# Fitting an antibody Fv to a Tetrahymena glutathione transferase

This site on the glutathione transferase of Tetrahymena thermophila posed a problem of mixed chemistry. Aromatic and aliphatic side chains lay among lysines, glutamates and amides, many on loops, so a binder had to cover nonpolar surface without stranding polar groups. All structures and effects described here came from computation, and none was confirmed by experiment.

Target sequence: MDSSNTTNQIGKKQTQESKELIIGYLENASRGQTVRYILDLVGFPYTEHKYTSTSTEWEKKKFELGLDFPNLPYLIYGDFSISESQNIVNYLIELTNQQYLYGEGKEKYRVDNIRFVCDDLFSQVYQASKQTEEGNNMLNSQVIPKIQQLQKALGNKPQFFEKLTIADIYAYAALKNFRIGCSKAYTEFASTFDPFLKRLEEILSKKNQFKNK

Starting Fv: VH: DVQLQESGPSLVKPSQTLSLTCSVTGDSSYLPGWSWIRKFPGNRLEYMGYVEISGSAKYNPSLKSRISITRDTSKNQYYLDLNSVTTEDTATYYCANQQLEYWGQGTLVTVSA VL: DIVLTQSPATLSVTPGNSVSLSCRASQSIGLNLHWYQQKSHESPRLLIKYALARLSGIPSRFRGRGRGTRFRLSINSVETEDFGMYFCQQSQNQLFTFGGGTKLEIK

Predicted complex (target, then binder):
């Protein structure tokens, strides 16, 4: 049975011992990458269904997966299915009992502040990466101010808060895309963010010990 | 890599307090907390409890009135105190990160008169 | 308390043969079950996370399966380096528990 058998029939036939977690996402999309980074961090086993922007595969499958709100990324776990990357991230944290990633007390809301700013940045960085007048306007009016605010929030620290949180994962995803898509603008922030990105990459590599399975 | 090392006495008298230190080296600031585990002579493992870097701690109910797990983040050390020990507390004591991914080498503590 | 019951307590095997170790939970724990190996004079070594996920560097002959209340660790073609103690551990809540262990020994 290969990875293409993710239909509702397969979900209904899974036994308690054979159920697998499936993540569907658009290749290289920030929101899909963020879900993968969370999975790698917690170390939960998963199967990937990658979609590309040049393929019709997603449009063919979109309404056949049992999703109430079809979109990428999605999660399927047996007969349970959800979409929306924020929702998926929350589910994974609860499933693996790693709620420390949210932060504690009032700090939870400061973590979420960064989480949501970075989620907005996912699309804003993509638009800013276009070499158009609209892209340049997006870069200067929306992206750069938010990157400056993230730079101030991080300062000289290795991570945003005393514990590693989802704020760090969201910022990792957003800042990687900013570095790639807006490389000239990124150079003004490299002294702050290069150490942060390198450290997060190393952490995720250490936690992603499932590559040989 | 994160490395952990237990230190403390190897012999403790009954009714005294067993105090152990776990020293952590390497970049450990992405790990949320630290655990103590012990292995009894019959190869039984017991999870004793944990402390988060915030100082919040949780303990095995069987040890609740006797155990304290604390930390000093400036020294990157965390501590086990077990009060009123008996010969039943003779074990090899391990520290580990909270999710039990990195373990110290263990230290044998014997409780005898 | 979530009680983990491992069986058998001792398993004697000739190298080259395959074995399966059992861990049963007193209540459903989903996939929140992990497997450790401990050789003499060593610390426990994490082999399998979340019932199924073999850590990097762990030989492919180690396979985990199960969910809910029943879990197994399979070792295909046991090698002499595999002898020792094996423990399961639950993470359904933050106060973990361990199984009583299975001793894998040479027949």

Binder residues carry H: or L: for the heavy or light chain, and unprefixed residues belong to the target. Numbering runs sequentially along each chain, without an antibody scheme. A script chose the mutations, applying each set to the parent, the best design up to that step.

## Step 1: H:L31F, H:E52D, L:S56F

Introducing H:L31F, H:E52D and L:S56F lowered the predicted affinity. L:F56 rested against Q209 but gave up the serine's hydrogen bond to N212. H:F31 lost the leucine's faint contact with K207, and neighbouring H:Y30 also left that lysine. The shorter H:D52 still paired with K163 and still sat near the like-charged E104. The lost contacts may have outweighed the new packing, and the starting design remained the parent.

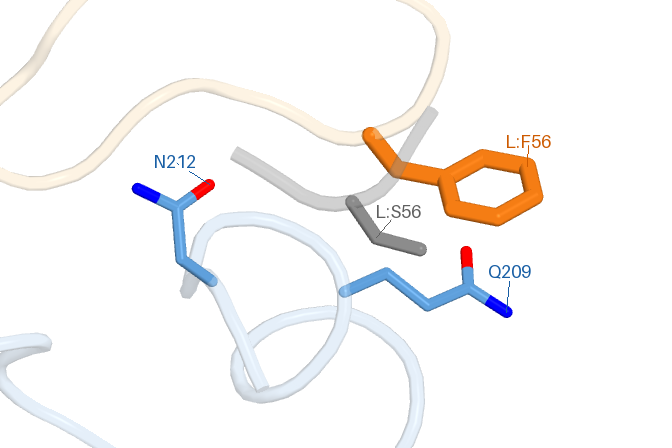
L:S56F beside Q209 and N212, with the old side chain gray, the new one orange and target residues blue. Dashes in these pictures mark polar contacts in a single prediction; the text goes by what most predictions agree on, which may be fewer bonds.

## Step 2: L:Y50W, L:R54Y

The L:Y50W, L:R54Y mutant was expected to bind more avidly than the parent. In CDR-L2, L:Y50 had covered G43, F44, P45 and T96 and hydrogen-bonded to Q98. The tryptophan kept the last three packing partners, added V42 and bonded to its backbone instead of Q98. An indole offers a broad face and a donor, which plausibly suited this patch.

L:Y54 brushed Q209, F210, K211 and K213, where arginine had only grazed Q209. Removing a cation near lysines may also have helped. Although the L:L52 contact with P45 and the L:S56 bond to N212 disappeared, both mutations were carried forward.

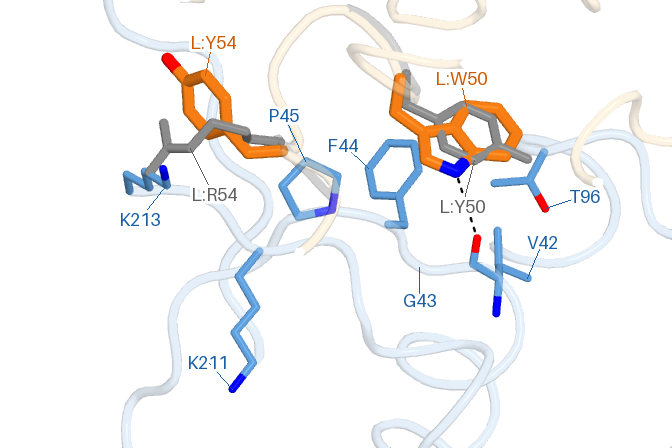
L:Y50W and L:R54Y with the V42 to P45 stretch, T96, K211 and K213.

## Step 3: H:P32L, H:S54A

In terms of predicted binding, H:P32L with H:S54A made the Fv far inferior to the parent. H:P32 had rested on Y100, and H:S54 had hydrogen-bonded to E104. Leucine lacks proline's backbone restraint and alanine has no hydroxyl, so either could have mattered. The variant could not be placed reliably on the target and was dropped.

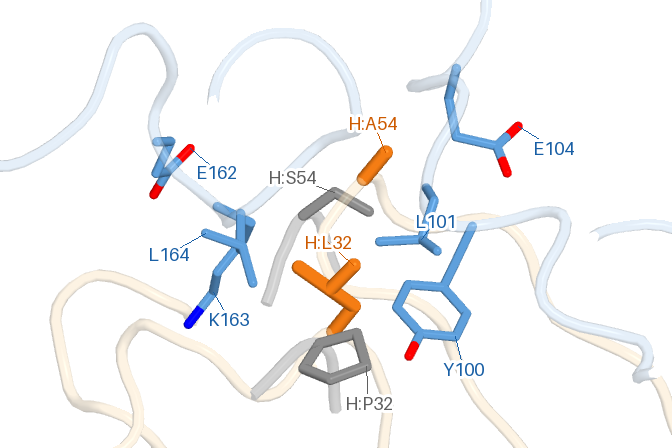
H:P32L and H:S54A near Y100, E104 and K163.

## Step 4: H:Y30N, H:P32I, L:Y54G

Under H:Y30N, H:P32I and L:Y54G, computed affinity fell sharply. H:Y30 had lain against L164, I203 and K207, a largely nonpolar surface that a small amide would probably cover poorly. The proline on Y100 and the lightly engaged L:Y54 ring went too. With no trustworthy complex to inspect, the cause stayed unresolved, and the parent was kept.

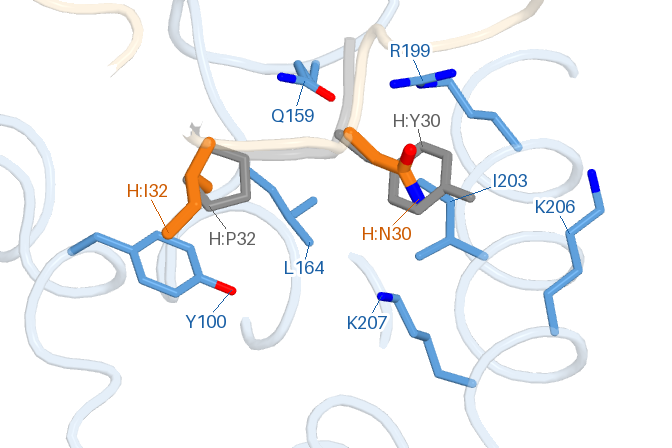
H:Y30N and H:P32I with Y100, L164, I203 and K207.

## Step 5: L:W50N, L:Q92Y

By the model's reckoning, the L:W50N, L:Q92Y variant was a much weaker binder than the parent. It had no dependable binding geometry and was discarded. L:Q92 had merely skimmed N97, whereas L:W50 had spanned V42, F44, P45 and T96. Losing the indole seemed the likelier cause, though the added tyrosine could not be excluded.

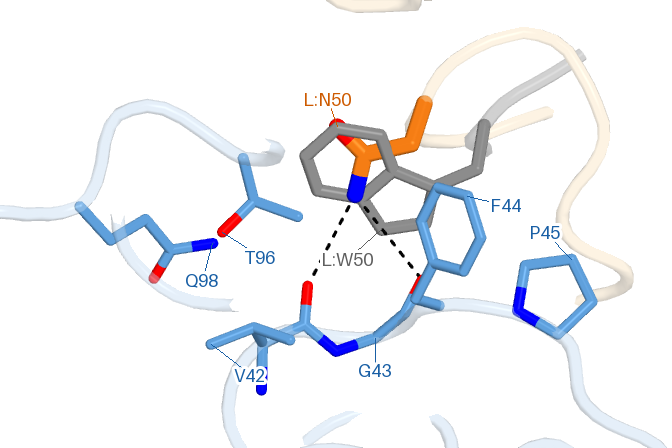
L:W50N opposite V42, F44, P45 and T96.

## Step 6: H:Y30R, L:L31F

Introducing H:Y30R and L:L31F greatly reduced the predicted affinity, leaving the complex too uncertain to interpret. Arginine in place of the ring on L164 and I203 would bring positive charge toward K207. In CDR-L1, the rigid phenylalanine may have fitted F44 and Y77 less well than leucine had. Neither was kept.

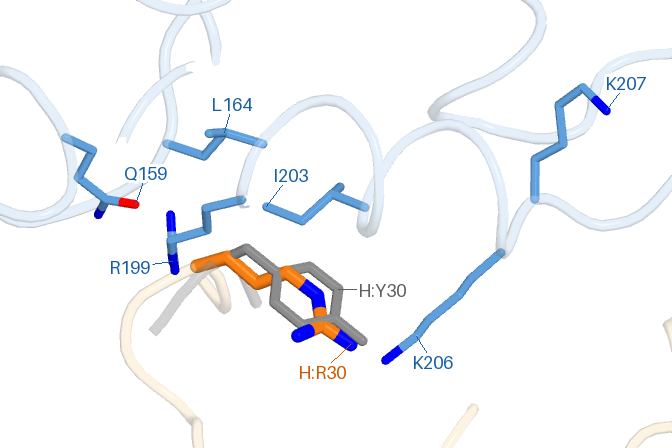
H:Y30R among L164, I203, R199 and K207.

## Step 7: H:S29V, L:K49D

The H:S29V, L:K49D mutant was expected to bind less avidly than the parent. Valine kept the backbone hydrogen bond to Q159 but lost the serine's bond to R199. Framework residue L:K49 had bonded to the V42 backbone and leaned on F210, while aspartate only grazed V42 and K207.

The Fv shifted, gaining a bond from H:Y30 to K206 but losing light-chain contacts with Y77, P45 and Q209. Those losses probably dominated, and the parent stood.

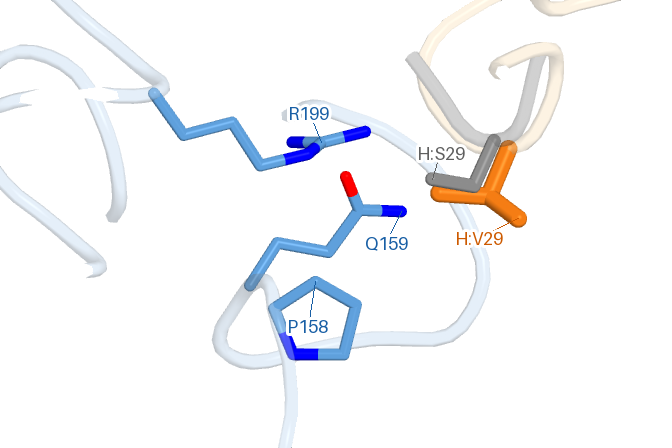
H:S29V next to P158, Q159 and R199.

## Step 8: H:S29N, H:Y30L, H:Q99K

For target binding, H:S29N, H:Y30L and H:Q99K presumably left the Fv far behind the parent. The set replaced the serine bonded to R199 and the ring on L164 and I203, and put a charge into CDR-H3 where glutamine had brushed Q98. No credible arrangement emerged, so the variant was set aside. Even a nonpolar replacement for H:Y30 had fared badly, albeit alongside other mutations.

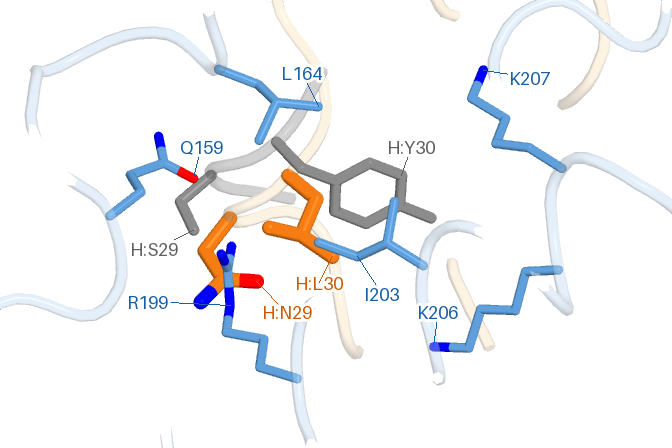
H:Y30L and H:S29N laid onto the parent's pose, near Q159, L164, R199 and I203.

## Step 9: H:L31K, L:Y54W

Under H:L31K and L:Y54W, modelled affinity dropped steeply. The new lysine sat close to K207, turning a faint neutral contact into likely repulsion. L:W54 grazed only Q14 and K211, having left Q209, F210 and K213. The Fv moved, and L:L52 met T15. Either charge or bulk could have displaced it, and neither mutation was retained.

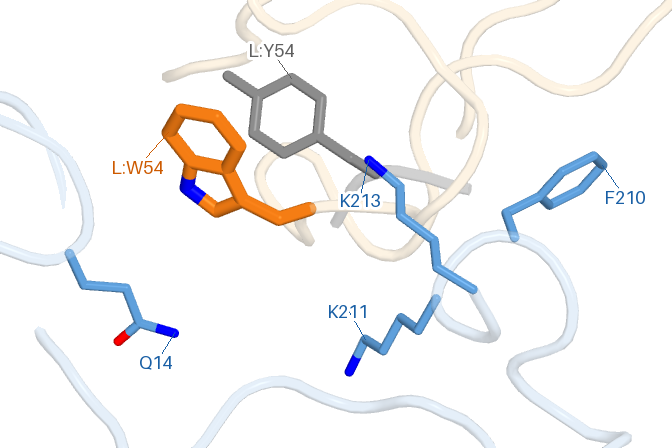
L:Y54W with Q14, F210, K211 and K213.

## Step 10: H:I53N, L:W50L

The model rated the H:I53N, L:W50L variant a far weaker binder than the parent. H:I53 had nestled against E162 and K163, but asparagine scarcely reached E162, and the adjacent H:S54 lost its bond to E104. L:L50 retained F44 and T96 while giving up V42 and P45, including the hydrogen bond. L:R67 also approached the like-charged K19. Both chains had apparently lost useful coverage, so the parent stayed.

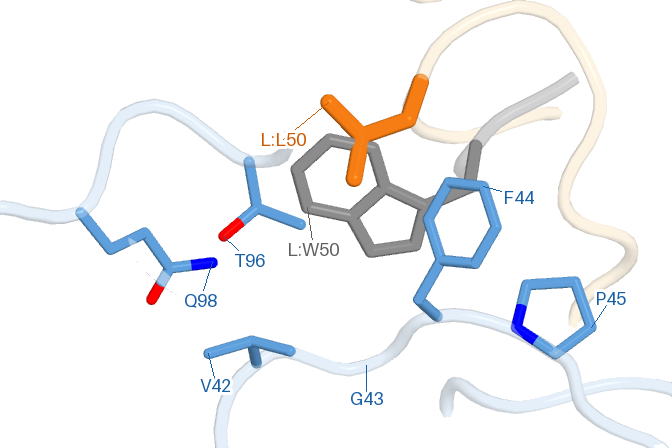
L:W50L facing V42, F44, P45 and T96.

## Step 11: H:P32E, H:Q99R, L:L31I

Introducing H:P32E, H:Q99R and L:L31I cut the predicted affinity heavily. Glutamate still lay against Y100, arginine made only glancing contact with N97, Q98 and Y100, and L:I31 kept F44 while exchanging Y77 for L95. The Fv shifted, breaking the H:S54 bond to E104 and loosening L:W50 from V42. The changes at the mutated sites alone hardly explained so large a loss. The set was dropped.

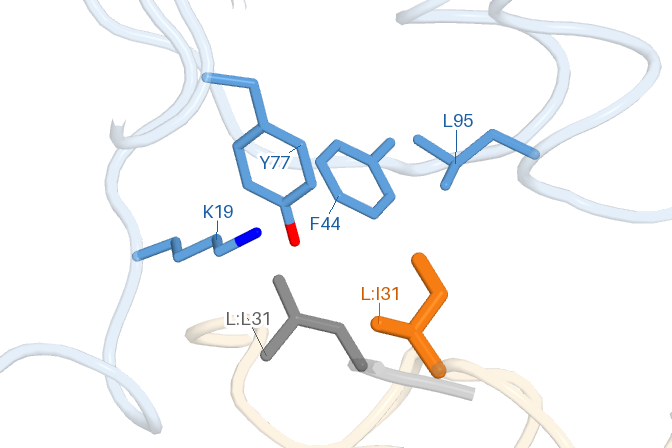
L:L31I among K19, F44, Y77 and L95.

## Step 12: L:K49S, L:S91D

The L:K49S, L:S91D mutant was expected to bind much less avidly than the parent and was not kept. Serine lost the bond to V42 and only skimmed F210, and L:W50 lost its packing against V42. L:D91 brushed N97 just as serine had. Together with step 7, this suggested that lysine's long chain helped seat the neighbouring loop, although the new acid may have carried its own cost.

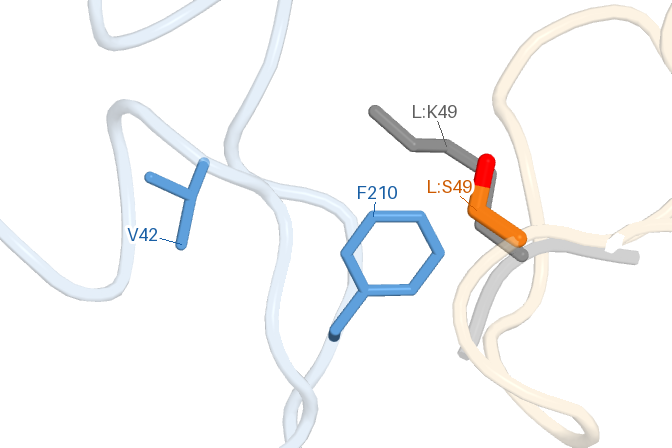
L:K49S with V42 and F210.

## Step 13: L:N32H, L:A53V, L:L55R

In predicted binding, L:N32H, L:A53V and L:L55R made the Fv superior to the parent. Histidine preserved the hydrogen bond to the L95 backbone and added packing against that residue. Valine held P45 and F210 and also reached K211, while L:R55 kept F210 but released Q209.

L:L52 regained P45, and L:R67 bonded to Y77. The added contacts seemingly outweighed losing the H:E52 salt bridge to K163, the L:L31 contact with Y77 and the L:K49 bond to V42. All three mutations entered the parent.

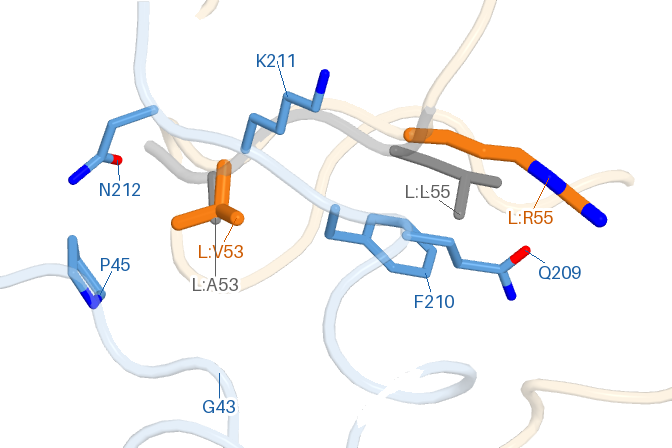
L:A53V and L:L55R near P45, Q209, F210 and K211.

## Step 14: L:G30D, L:Q94K

Under L:G30D and L:Q94K, computed affinity went up. Glycine had made no lasting contact, whereas aspartate, a good acceptor for a phenolic hydroxyl, hydrogen-bonded to Y77. In CDR-L3, glutamine had only grazed N97, but lysine lay along it and bonded to Q99. L:L31 also gained P45. Either new polar contact could have contributed, and both mutations were carried forward.

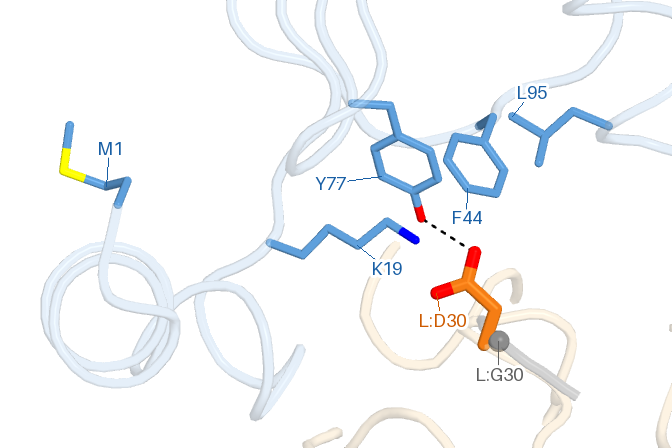
L:G30D with K19, F44, Y77 and L95.

## Step 15: H:D27E, H:S29T, L:V53Y

By the model's estimate, the H:D27E, H:S29T, L:V53Y variant was a weaker binder than the parent. Glutamate kept the salt bridge to R199, and threonine kept the bonds to Q159 and R199. Tyrosine retained valine's partners, added G43, F44 and N212, and bonded to the Y46 backbone. L:W50 gained a bond to the G43 backbone, and L:R67 no longer had the charge of K19 close by. These seemingly favourable contacts did not explain the decline, and the parent was retained.

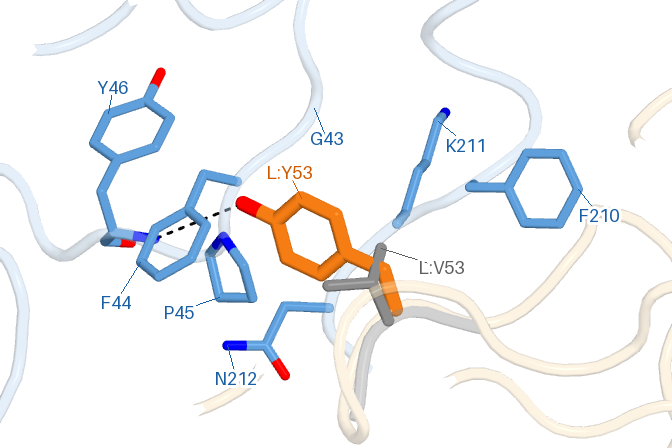
L:V53Y between the G43 to Y46 and F210 to N212 stretches.

## The resulting design

The best design came from step 14 and carried L:G30D, L:N32H, L:Y50W, L:A53V, L:R54Y, L:L55R and L:Q94K. It was predicted to bind far better than the start, with a confidently modelled interface.

Final Fv: VH: DVQLQESGPSLVKPSQTLSLTCSVTGDSSYLPGWSWIRKFPGNRLEYMGYVEISGSAKYNPSLKSRISITRDTSKNQYYLDLNSVTTEDTATYYCANQQLEYWGQGTLVTVSA VL: DIVLTQSPATLSVTPGNSVSLSCRASQSIDLHLHWYQQKSHESPRLLIKWALVYRSGIPSRFRGRGRGTRFRLSINSVETEDFGMYFCQQSQNKLFTFGGGTKLEIK

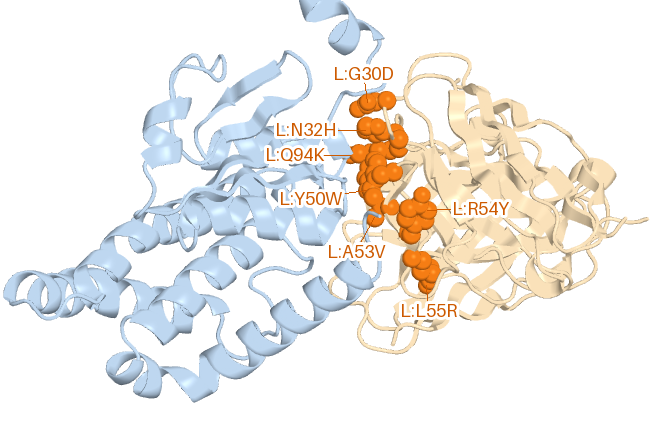
The whole final complex, with the target pale blue, the binder pale orange and side chains that differ from the start as orange spheres.

## What this target wants from a binder

Because mutations always came in groups, preferences at single positions remained inferences. On the light chain, the predictions favoured a broad aromatic at L:50, best tryptophan, over G43 to P45 and T96, with leucine at L:31 against F44. Around F210 they favoured long side chains at L:49 and L:55 and a compact valine at L:53, with tyrosine at L:54 toward K213. Polar partners suited the rest: L:D30 for Y77, L:H32 for the L95 backbone and L:K94 for Q99.

On the heavy chain, they favoured the original residues. H:D27 and H:S29 engaged R199, H:Y30 covered L164 and I203, H:P32 met Y100, H:I53 lay against E162 and K163, H:S54 bonded to E104, and H:E101 paired with K207.

The predictions argued against replacing H:Y30 or H:P32, shrinking L:K49 or L:W50, and adding positive charge near K207. Extra bulk in CDR-L2 was no reliable gain either, even when it made more contacts.